Side-chain recognition between a minibinder and a MIP18 family-like protein

The starting design is a helical minibinder of 78 residues: NDFKEYVIKSELKIEKLAKKALKEKDPKAKKKGKEEVEKYSHKLQNNFFLNIDEFFKFNFKEAKKIFEKIIKLMKKLF

Its target is a MIP18 family-like domain-containing protein from Pseudomonadota, possibly a single domain of the full protein: MKSTKTTEVWQVLSRVCDPELDEPITDLNFIEEVIISESGSVKVKFRLPTAWCSPNFAWLMASGIQNEISNLPWVKNVQPILRDHIFGDKINEGLTAGNSFGEVFAGEANGDIEEVKKKFIIKAFQRRQELVIKDLLKEGIKVSELLSMNLNDLRSFNYSNDEADNNRHRYIEAHENVTASNSAAFIDENEEQIKLENFKIRMEKLRATRLNMEFTGSVCRSLLKVRDKSELTEEKV

In silico complex, binder last:
Amino acid sequence: MKSTKTTEVWQVLSRVCDPELDEPITDLNFIEEVIISESGSVKVKFRLPTAWCSPNFAWLMASGIQNEISNLPWVKNVQPILRDHIFGDKINEGLTAGNSFGEVFAGEANGDIEEVKKKFIIKAFQRRQELVIKDLLKEGIKVSELLSMNLNDLRSFNYSNDEADNNRHRYIEAHENVTASNSAAFIDENEEQIKLENFKIRMEKLRATRLNMEFTGSVCRSLLKVRDKSELTEEKV
Amino acid sequence: NDFKEYVIKSELKIEKLAKKALKEKDPKAKKKGKEEVEKYSHKLQNNFFLNIDEFFKFNFKEAKKIFEKIIKLMKKLF
């Protein structure tokens, strides 16, 4: 495991996040095994906490693994292998063949996977923005001052704790996914700097995203709990 | 609205699948029924996650009741 190539693969895997939790799949312990050949082929075996995860989310994570590892200059091909999932074979074969989500899940697809991916990016951005704004407010920064910050101001800000520093890092990553060109630290989904007169409305929108994620996460955990009990009690016949 | 219709249809579909699976005697068919109930339950949850604007137009208390009903059915089934 101690190769430079292995370290590079694990590093880029940490950029792939669970769409619902907005946490790296490496931190969630989804990665079972990374297999690197001398020829530059990379296989990544992974599992999700339930066999029933949405095919949209499973696809986004699997394709994310493929895309992030493919950016390494020595990599020749990438094979994500989702294990123990009801759609695992479909997803694995579809990605290996270079098929789109729509081609693999025709007749079962609920909307464009690119629209789903965009919603994931926007939700992650909004969630991370709320955290950073709240951290800056706790440090005593005025709203007018915070809204005038550029990314360099944000990068150089001296936080009092490691959690706030991590929140900043993750927000800057999400900011880069939203815009290549606007250096204002606090922008909306239209890549426009958030104005002071709109701050209250913006914070209500960010709160809305948080409440949605809290609700849907609570439901998800309850659905998973039903499954876990079934697995413990089912098989003595 | 279109999202509200989707939610209602999904709830009804999940209920039908759950009731059919509860009555099923063949272990293989029952297992498939359980898988379908889980699939559509997670799909419905996923759509609330993905559709924030529609989530806020939806009555939060009603959404909670829908999932409580689904989870109750799943507890009987699993």

The binder's second, third and fourth helices lie against a target helix that presents Ala208, Asn212, Phe215, Val219 and Leu223. The second helix also reaches the target's loop residues Glu20 and Trp52, and its end approaches target Phe57, Lys119 and Lys123. All structures and outcomes here come from computation rather than experiment. Each variant is made from, and compared with, the current lead, which is initially the starting design. Substitutions always refer to the binder.

1. The variant with p.Phe49Ser and p.Phe67His scores far below the starting design. Binder Phe49, in the second helix, originally touches target Pro19, Glu20, Phe57, Lys123 and Thr216, while Phe67, in the fourth, covers target Phe215 and Val219. Both substitutions replace a nonpolar ring with a more polar group. No reliable pose emerges, so their effects cannot be separated.

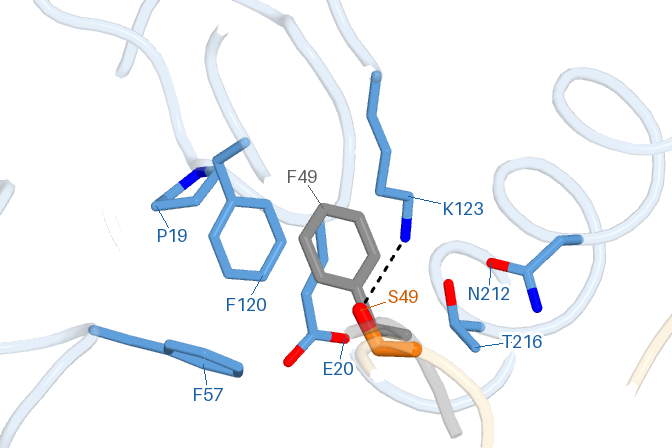
The p.Phe49Ser site near target Glu20, Phe57 and Lys123, with the old side chain gray, the new one orange and target residues blue. Each close-up shows one of several predicted models, with close polar atoms joined by dashes; only those that persist from model to model count as bonds in the text.

2. Combining p.Phe55Leu with p.Phe67Leu gives a far poorer predicted binder. Phe55, in the binder's third helix, shares target Phe215 with Phe67 and also meets target Asn212. Leucine is hydrophobic but lacks a broad, flat face, so shrinking both side chains may leave this patch poorly covered. The model again yields no dependable pose.

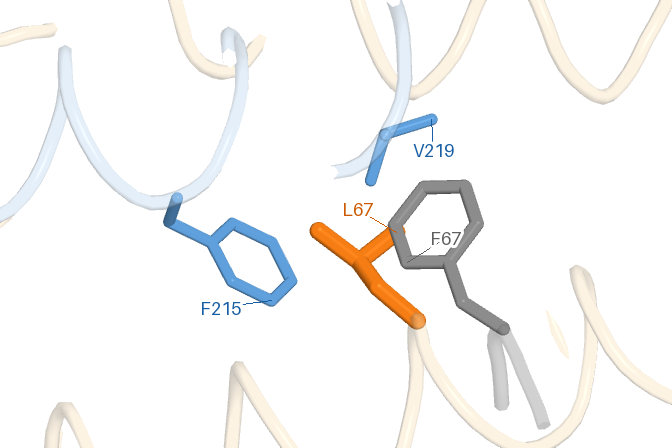
The p.Phe67Leu substitution beside target Phe215 and Val219.

3. With p.Gln45Lys and p.Lys75Asp, the design scores above its parent. Binder Gln45 hydrogen-bonds to target Glu20 and the Thr216 backbone. Lysine instead forms a salt bridge with Glu20 and lays its chain along target Thr216, Val219 and Cys220. Binder position 75 only grazes the target before and after, making Lys45 the likelier source of the gain. Although binder Asn51 loses its hydrogen bond to target Lys119, this variant becomes the current lead.

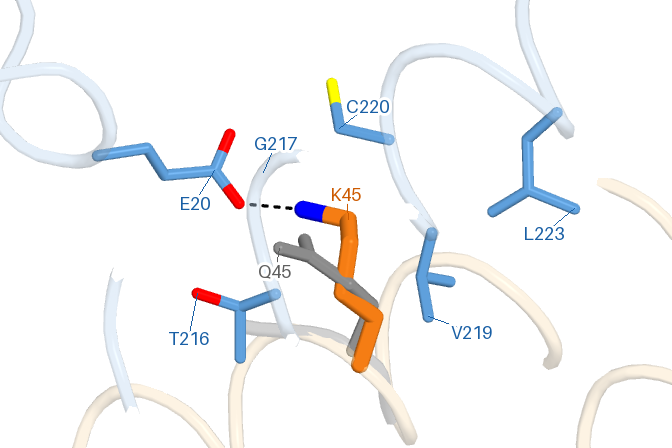
The p.Gln45Lys substitution among target Glu20, Thr216, Val219 and Cys220.

4. The pair p.Lys45Arg and p.Ile71Ala scores far below the current lead. Arginine keeps the salt bridge to target Glu20 but loses lysine's packing along the target helix. The pose shifts, and binder position 71 moves from target Ser222 to Trp52 and Leu223. Positive charge alone appears insufficient, though the smaller alanine may also be responsible.

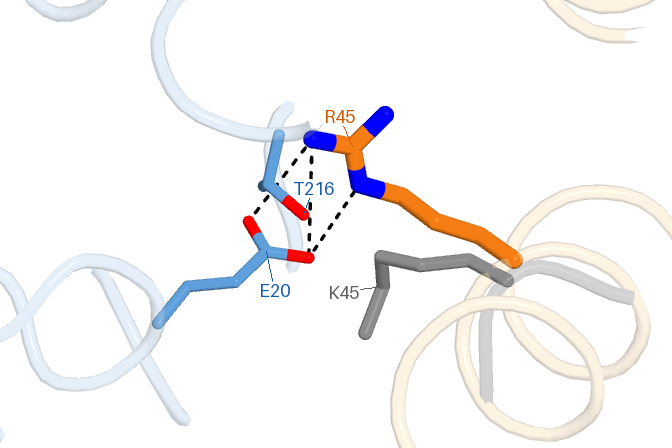
The p.Lys45Arg substitution near target Glu20 and Thr216, with the old binder superimposed on the new pose.

5. A poorer predicted binder results from p.Glu35Asp with p.Phe67Leu. Asp35 still touches target Trp52, and Leu67 still touches target Phe215 and Val219. Nearby, however, binder Ala63 loses Phe215 and binder Met74 loses target Val226. The smaller side chain at 67 may seat the fourth helix less closely.

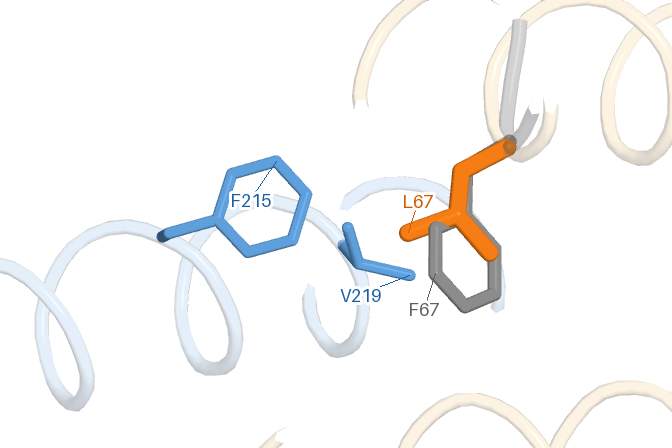
The p.Phe67Leu substitution opposite target Phe215 and Val219.

6. Introducing p.Ser41Ile and p.Asn46Thr puts the design below the current lead. Ile41 meets target Leu223, as serine does. Thr46 retains target Phe57, reaches Asn110 and hydrogen-bonds to Ser54. Elsewhere, binder Glu35 and Lys39 leave target Trp52, and binder Glu38 loses its salt bridge to target Arg227. The new contacts seem not to compensate for this rearrangement.

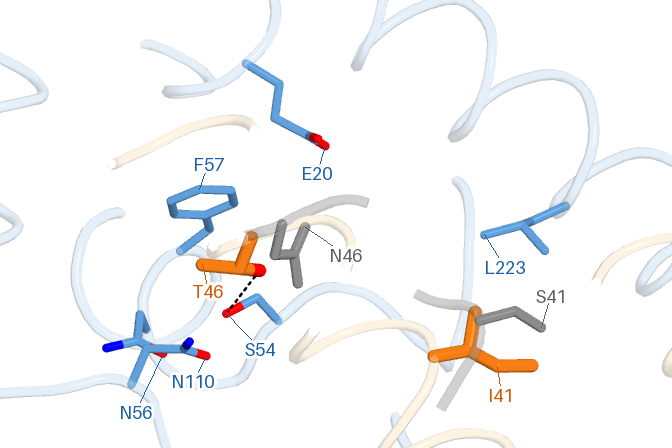
The p.Asn46Thr and p.Ser41Ile substitutions with target Ser54, Phe57, Asn110 and Leu223.

7. The variant carrying p.Leu50Arg and p.Ile52Met is a much poorer predicted binder. At the end of the binder's second helix, arginine gives up leucine's contact with target Phe57, instead touching Val116 and hydrogen-bonding to the Asn110 backbone. Binder Met52 adds target Lys123 and Ala208 to isoleucine's partners, Thr209 and Asn212. Binder Phe49 also loses Phe57, so placing a charge in this nonpolar corner is a plausible cause.

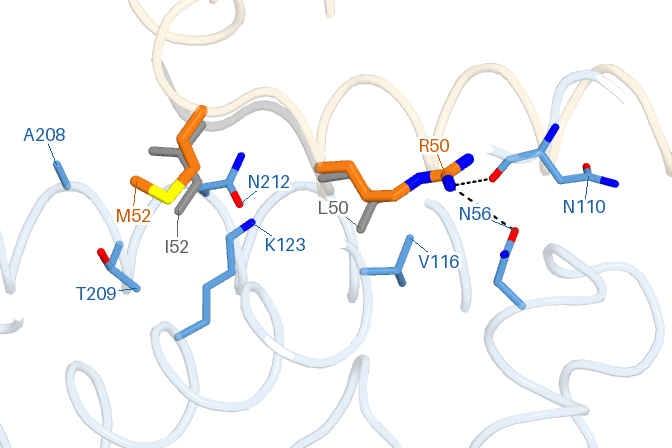
The p.Leu50Arg and p.Ile52Met substitutions near target Asn110, Val116, Lys123 and Asn212.

8. Together, p.Ser41Ile and p.Phe56Trp score below the current lead. Ile41 again rests against target Leu223, while the larger ring at binder position 56 keeps target Ala208 and adds Leu211. These contacts do not explain the decline, although Ile41 is common to this variant and variant 6.

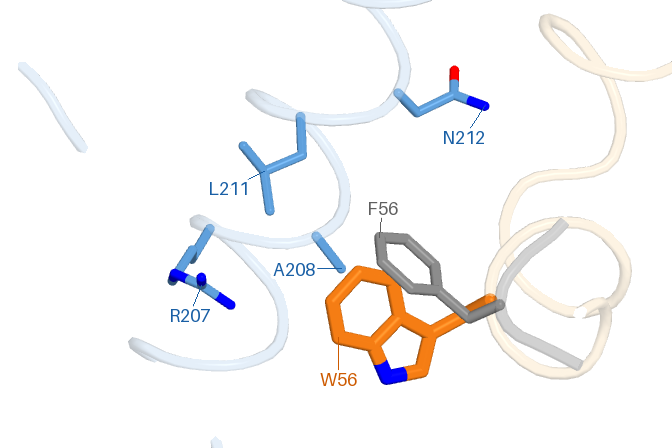
The p.Phe56Trp substitution beside target Ala208 and Leu211.

9. Substitutions p.Glu38Trp and p.Lys64Asn make a far poorer predicted binder. Binder Glu38 hydrogen-bonds to target Thr50 and Trp52 and pairs with Arg227. Tryptophan still touches Trp52 and Arg227 but makes none of those polar bonds, and its rigid bulk may fit badly. Binder position 64 only brushes target Phe215 in either form.

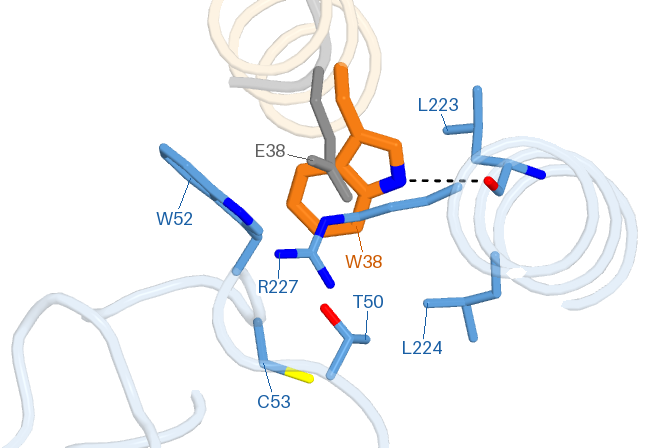
The p.Glu38Trp substitution near target Thr50, Trp52 and Arg227.

10. With p.Phe55Leu and p.Asp75Glu, the variant scores below the current lead. Leu55 keeps target Asn212 but no longer reaches Phe215, while Glu75 remains marginal, near target Val226. Losing the contact between aromatic rings is the likelier explanation, consistent with variant 2.

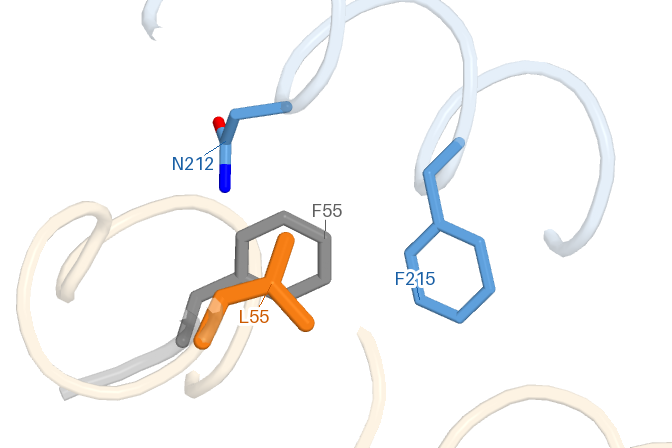
The p.Phe55Leu substitution beside target Asn212 and Phe215.

11. Pairing p.Glu35Arg with p.Glu38Gln yields a poorer predicted binder. Arg35 stays against target Trp52. Gln38 exchanges glutamate's polar bonds for contact with target Leu223 and Val226, while binder Ser41 and His42 lose Leu223 and His42 moves to Trp52. A polar amide may be a poor match for its new nonpolar neighbors.

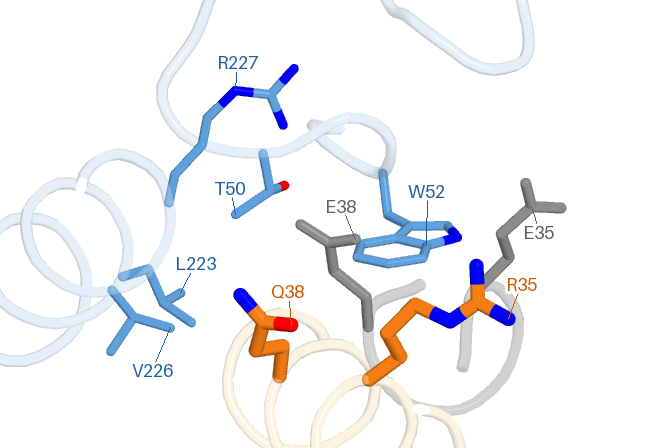
The p.Glu38Gln and p.Glu35Arg substitutions near target Trp52, Leu223, Val226 and Arg227.

12. The combination of p.Ile52Tyr and p.Phe67Ile scores far below the current lead. Binder Tyr52 lies against target Lys119 and Lys123, abandoning isoleucine's place on Thr209 and Asn212. Ile67 retains target Phe215 and Val219, but with a branched side chain in place of a ring. Contacts change as far away as target Trp52, suggesting that one or both new shapes disturb the seating.

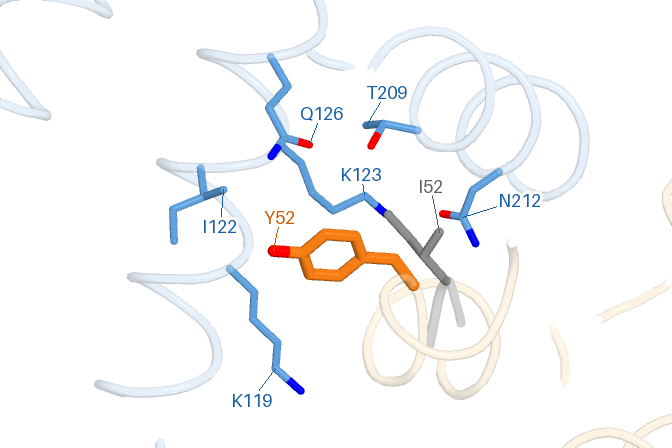
The p.Ile52Tyr substitution near target Lys119, Lys123, Thr209 and Asn212.

13. The variant with p.Lys39Met and p.Phe49Ser is a better predicted binder. Met39 offers target Trp52 an uncharged, flexible chain in place of lysine. Ser49 gives up the ring's contacts with target Pro19 and Phe57, but hydrogen-bonds to Glu20 and keeps the backbone bond to Lys123. Binder Glu38 trades its salt bridge for contact with target Leu223 and Val226, so that bridge is dispensable here. Either substitution may supply the gain, and both enter the current lead. Serine's tolerance in this setting points to His67 as the likelier problem in variant 1.

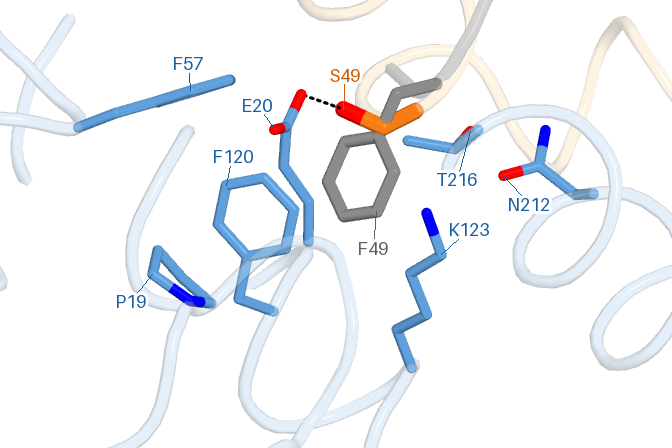
The p.Phe49Ser substitution near target Pro19, Glu20, Phe57 and Lys123.

14. Applying p.Phe48Ile and p.Phe60Leu gives a design that scores far below the current lead. Ile48 preserves the backbone hydrogen bond to target Asn212 and the contact with Phe215, but loses the ring's packing against Asn212. Leu60 keeps target Ala208 and Leu211 but not Arg207. Binder Glu35 and Met39 also leave target Trp52, so the smaller side chains may alter how the whole binder sits.

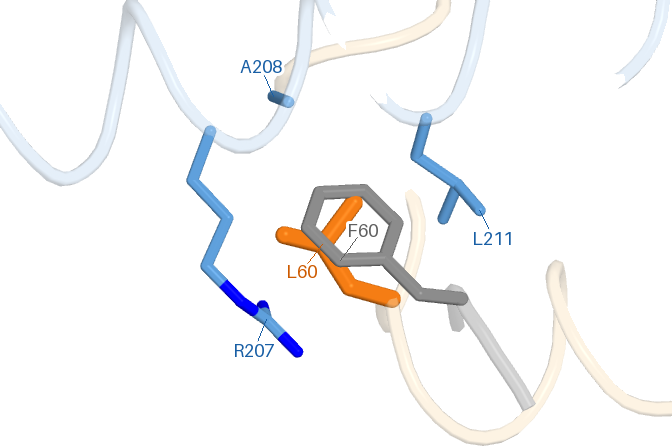
The p.Phe60Leu substitution beside target Arg207, Ala208 and Leu211.

15. A far poorer predicted binder comes from p.Glu11Phe with p.Phe48Ile. Position 11, in the binder's first helix, has no stable target contact in either form. Ile48 again keeps its backbone bond while losing side-chain contact with target Asn212. The repetition implicates loss of the Phe48 ring, although an indirect effect of Phe11 remains possible.

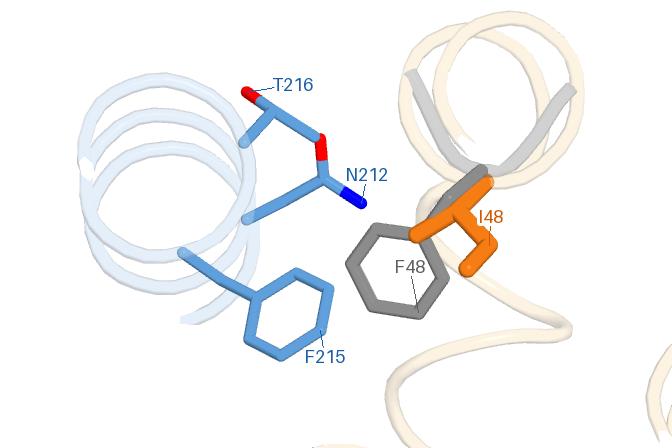
The p.Phe48Ile substitution near target Asn212, Phe215 and Thr216.

16. With p.Glu38Leu and p.Ser41Thr, the design scores above the current lead. Leu38 spans target Trp52 and Val226, placing a nonpolar side chain where glutamate has already lost its salt bridge. Thr41 turns serine's glancing contact with target Leu223 into packing, and binder Lys45 also reaches Leu223, although binder Met74 loses it. Modest added hydrophobic surface plausibly suits this patch. Both substitutions are carried forward.

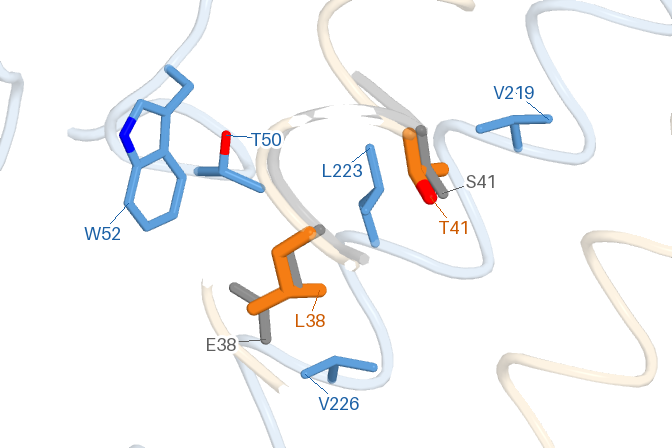
The p.Glu38Leu and p.Ser41Thr substitutions with target Trp52, Leu223 and Val226.

17. The variant bearing p.Ser49Arg and p.Phe55Gln scores far below the current lead. Arg49 forms a salt bridge with target Glu20 but loses serine's contact with Thr216 and the backbone bond to Lys123. Gln55 hydrogen-bonds to the target's Ala208 backbone while relinquishing Leu211 and Phe215. The new polar bonds apparently fail to repay the lost packing.

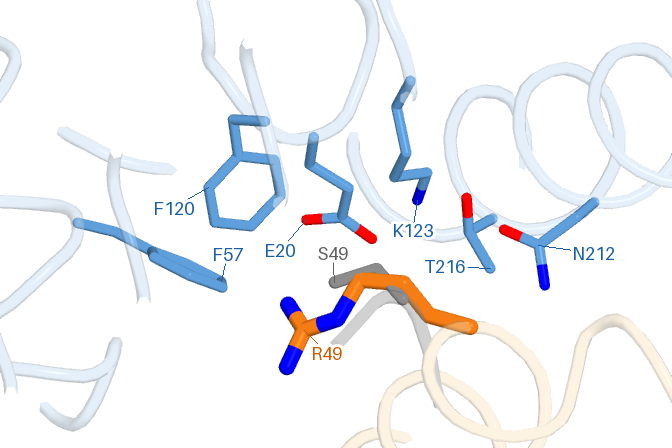
The p.Ser49Arg substitution near target Glu20, Lys123 and Thr216.

The best design is variant 16, which carries p.Glu38Leu, p.Lys39Met, p.Ser41Thr, p.Gln45Lys, p.Phe49Ser and p.Lys75Asp. It is a far better predicted binder than the starting design, and its interface is modelled with confidence: NDFKEYVIKSELKIEKLAKKALKEKDPKAKKKGKEEVLMYTHKLKNNFSLNIDEFFKFNFKEAKKIFEKIIKLMDKLF

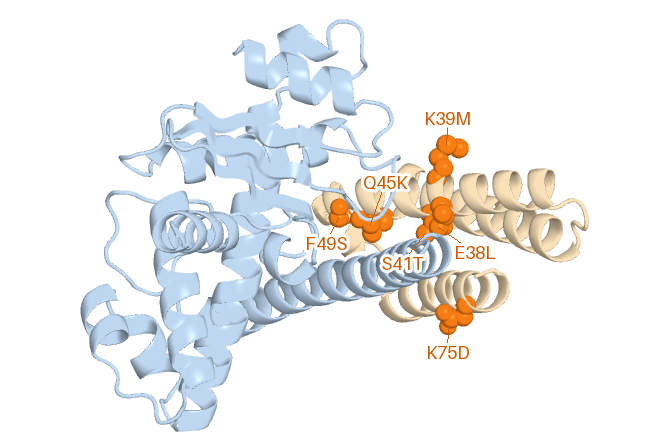
The final complex, with the target pale blue, the binder pale orange and side chains that differ from the start as orange spheres.

The predictions favor an aromatic cluster along the target helix. Binder Phe48, Phe55 and Phe67 surround target Phe215, while binder Phe56 and Phe60 cover the area near target Ala208. Every variant that replaces one of these rings scores below its parent, though each also carries another substitution.

Around target Glu20, the preferred arrangement is binder Lys45, which combines charge pairing with packing, supported by hydrogen bonds from binder Asn46 and the small Ser49. Binder Leu50 and Ile52 supply compact nonpolar contacts beside it. Toward target Trp52, Leu223 and Val226, the predictions favor moderate hydrophobic side chains at binder positions 38 and 39 and threonine at 41.

The choices to avoid, on this evidence, are smaller or polar replacements within the aromatic cluster, arginine at binder positions 45, 49 or 50, tryptophan or glutamine at 38, isoleucine at 41 and tyrosine at 52. In these models, a new salt bridge or hydrogen bond is most useful when the surrounding packing survives.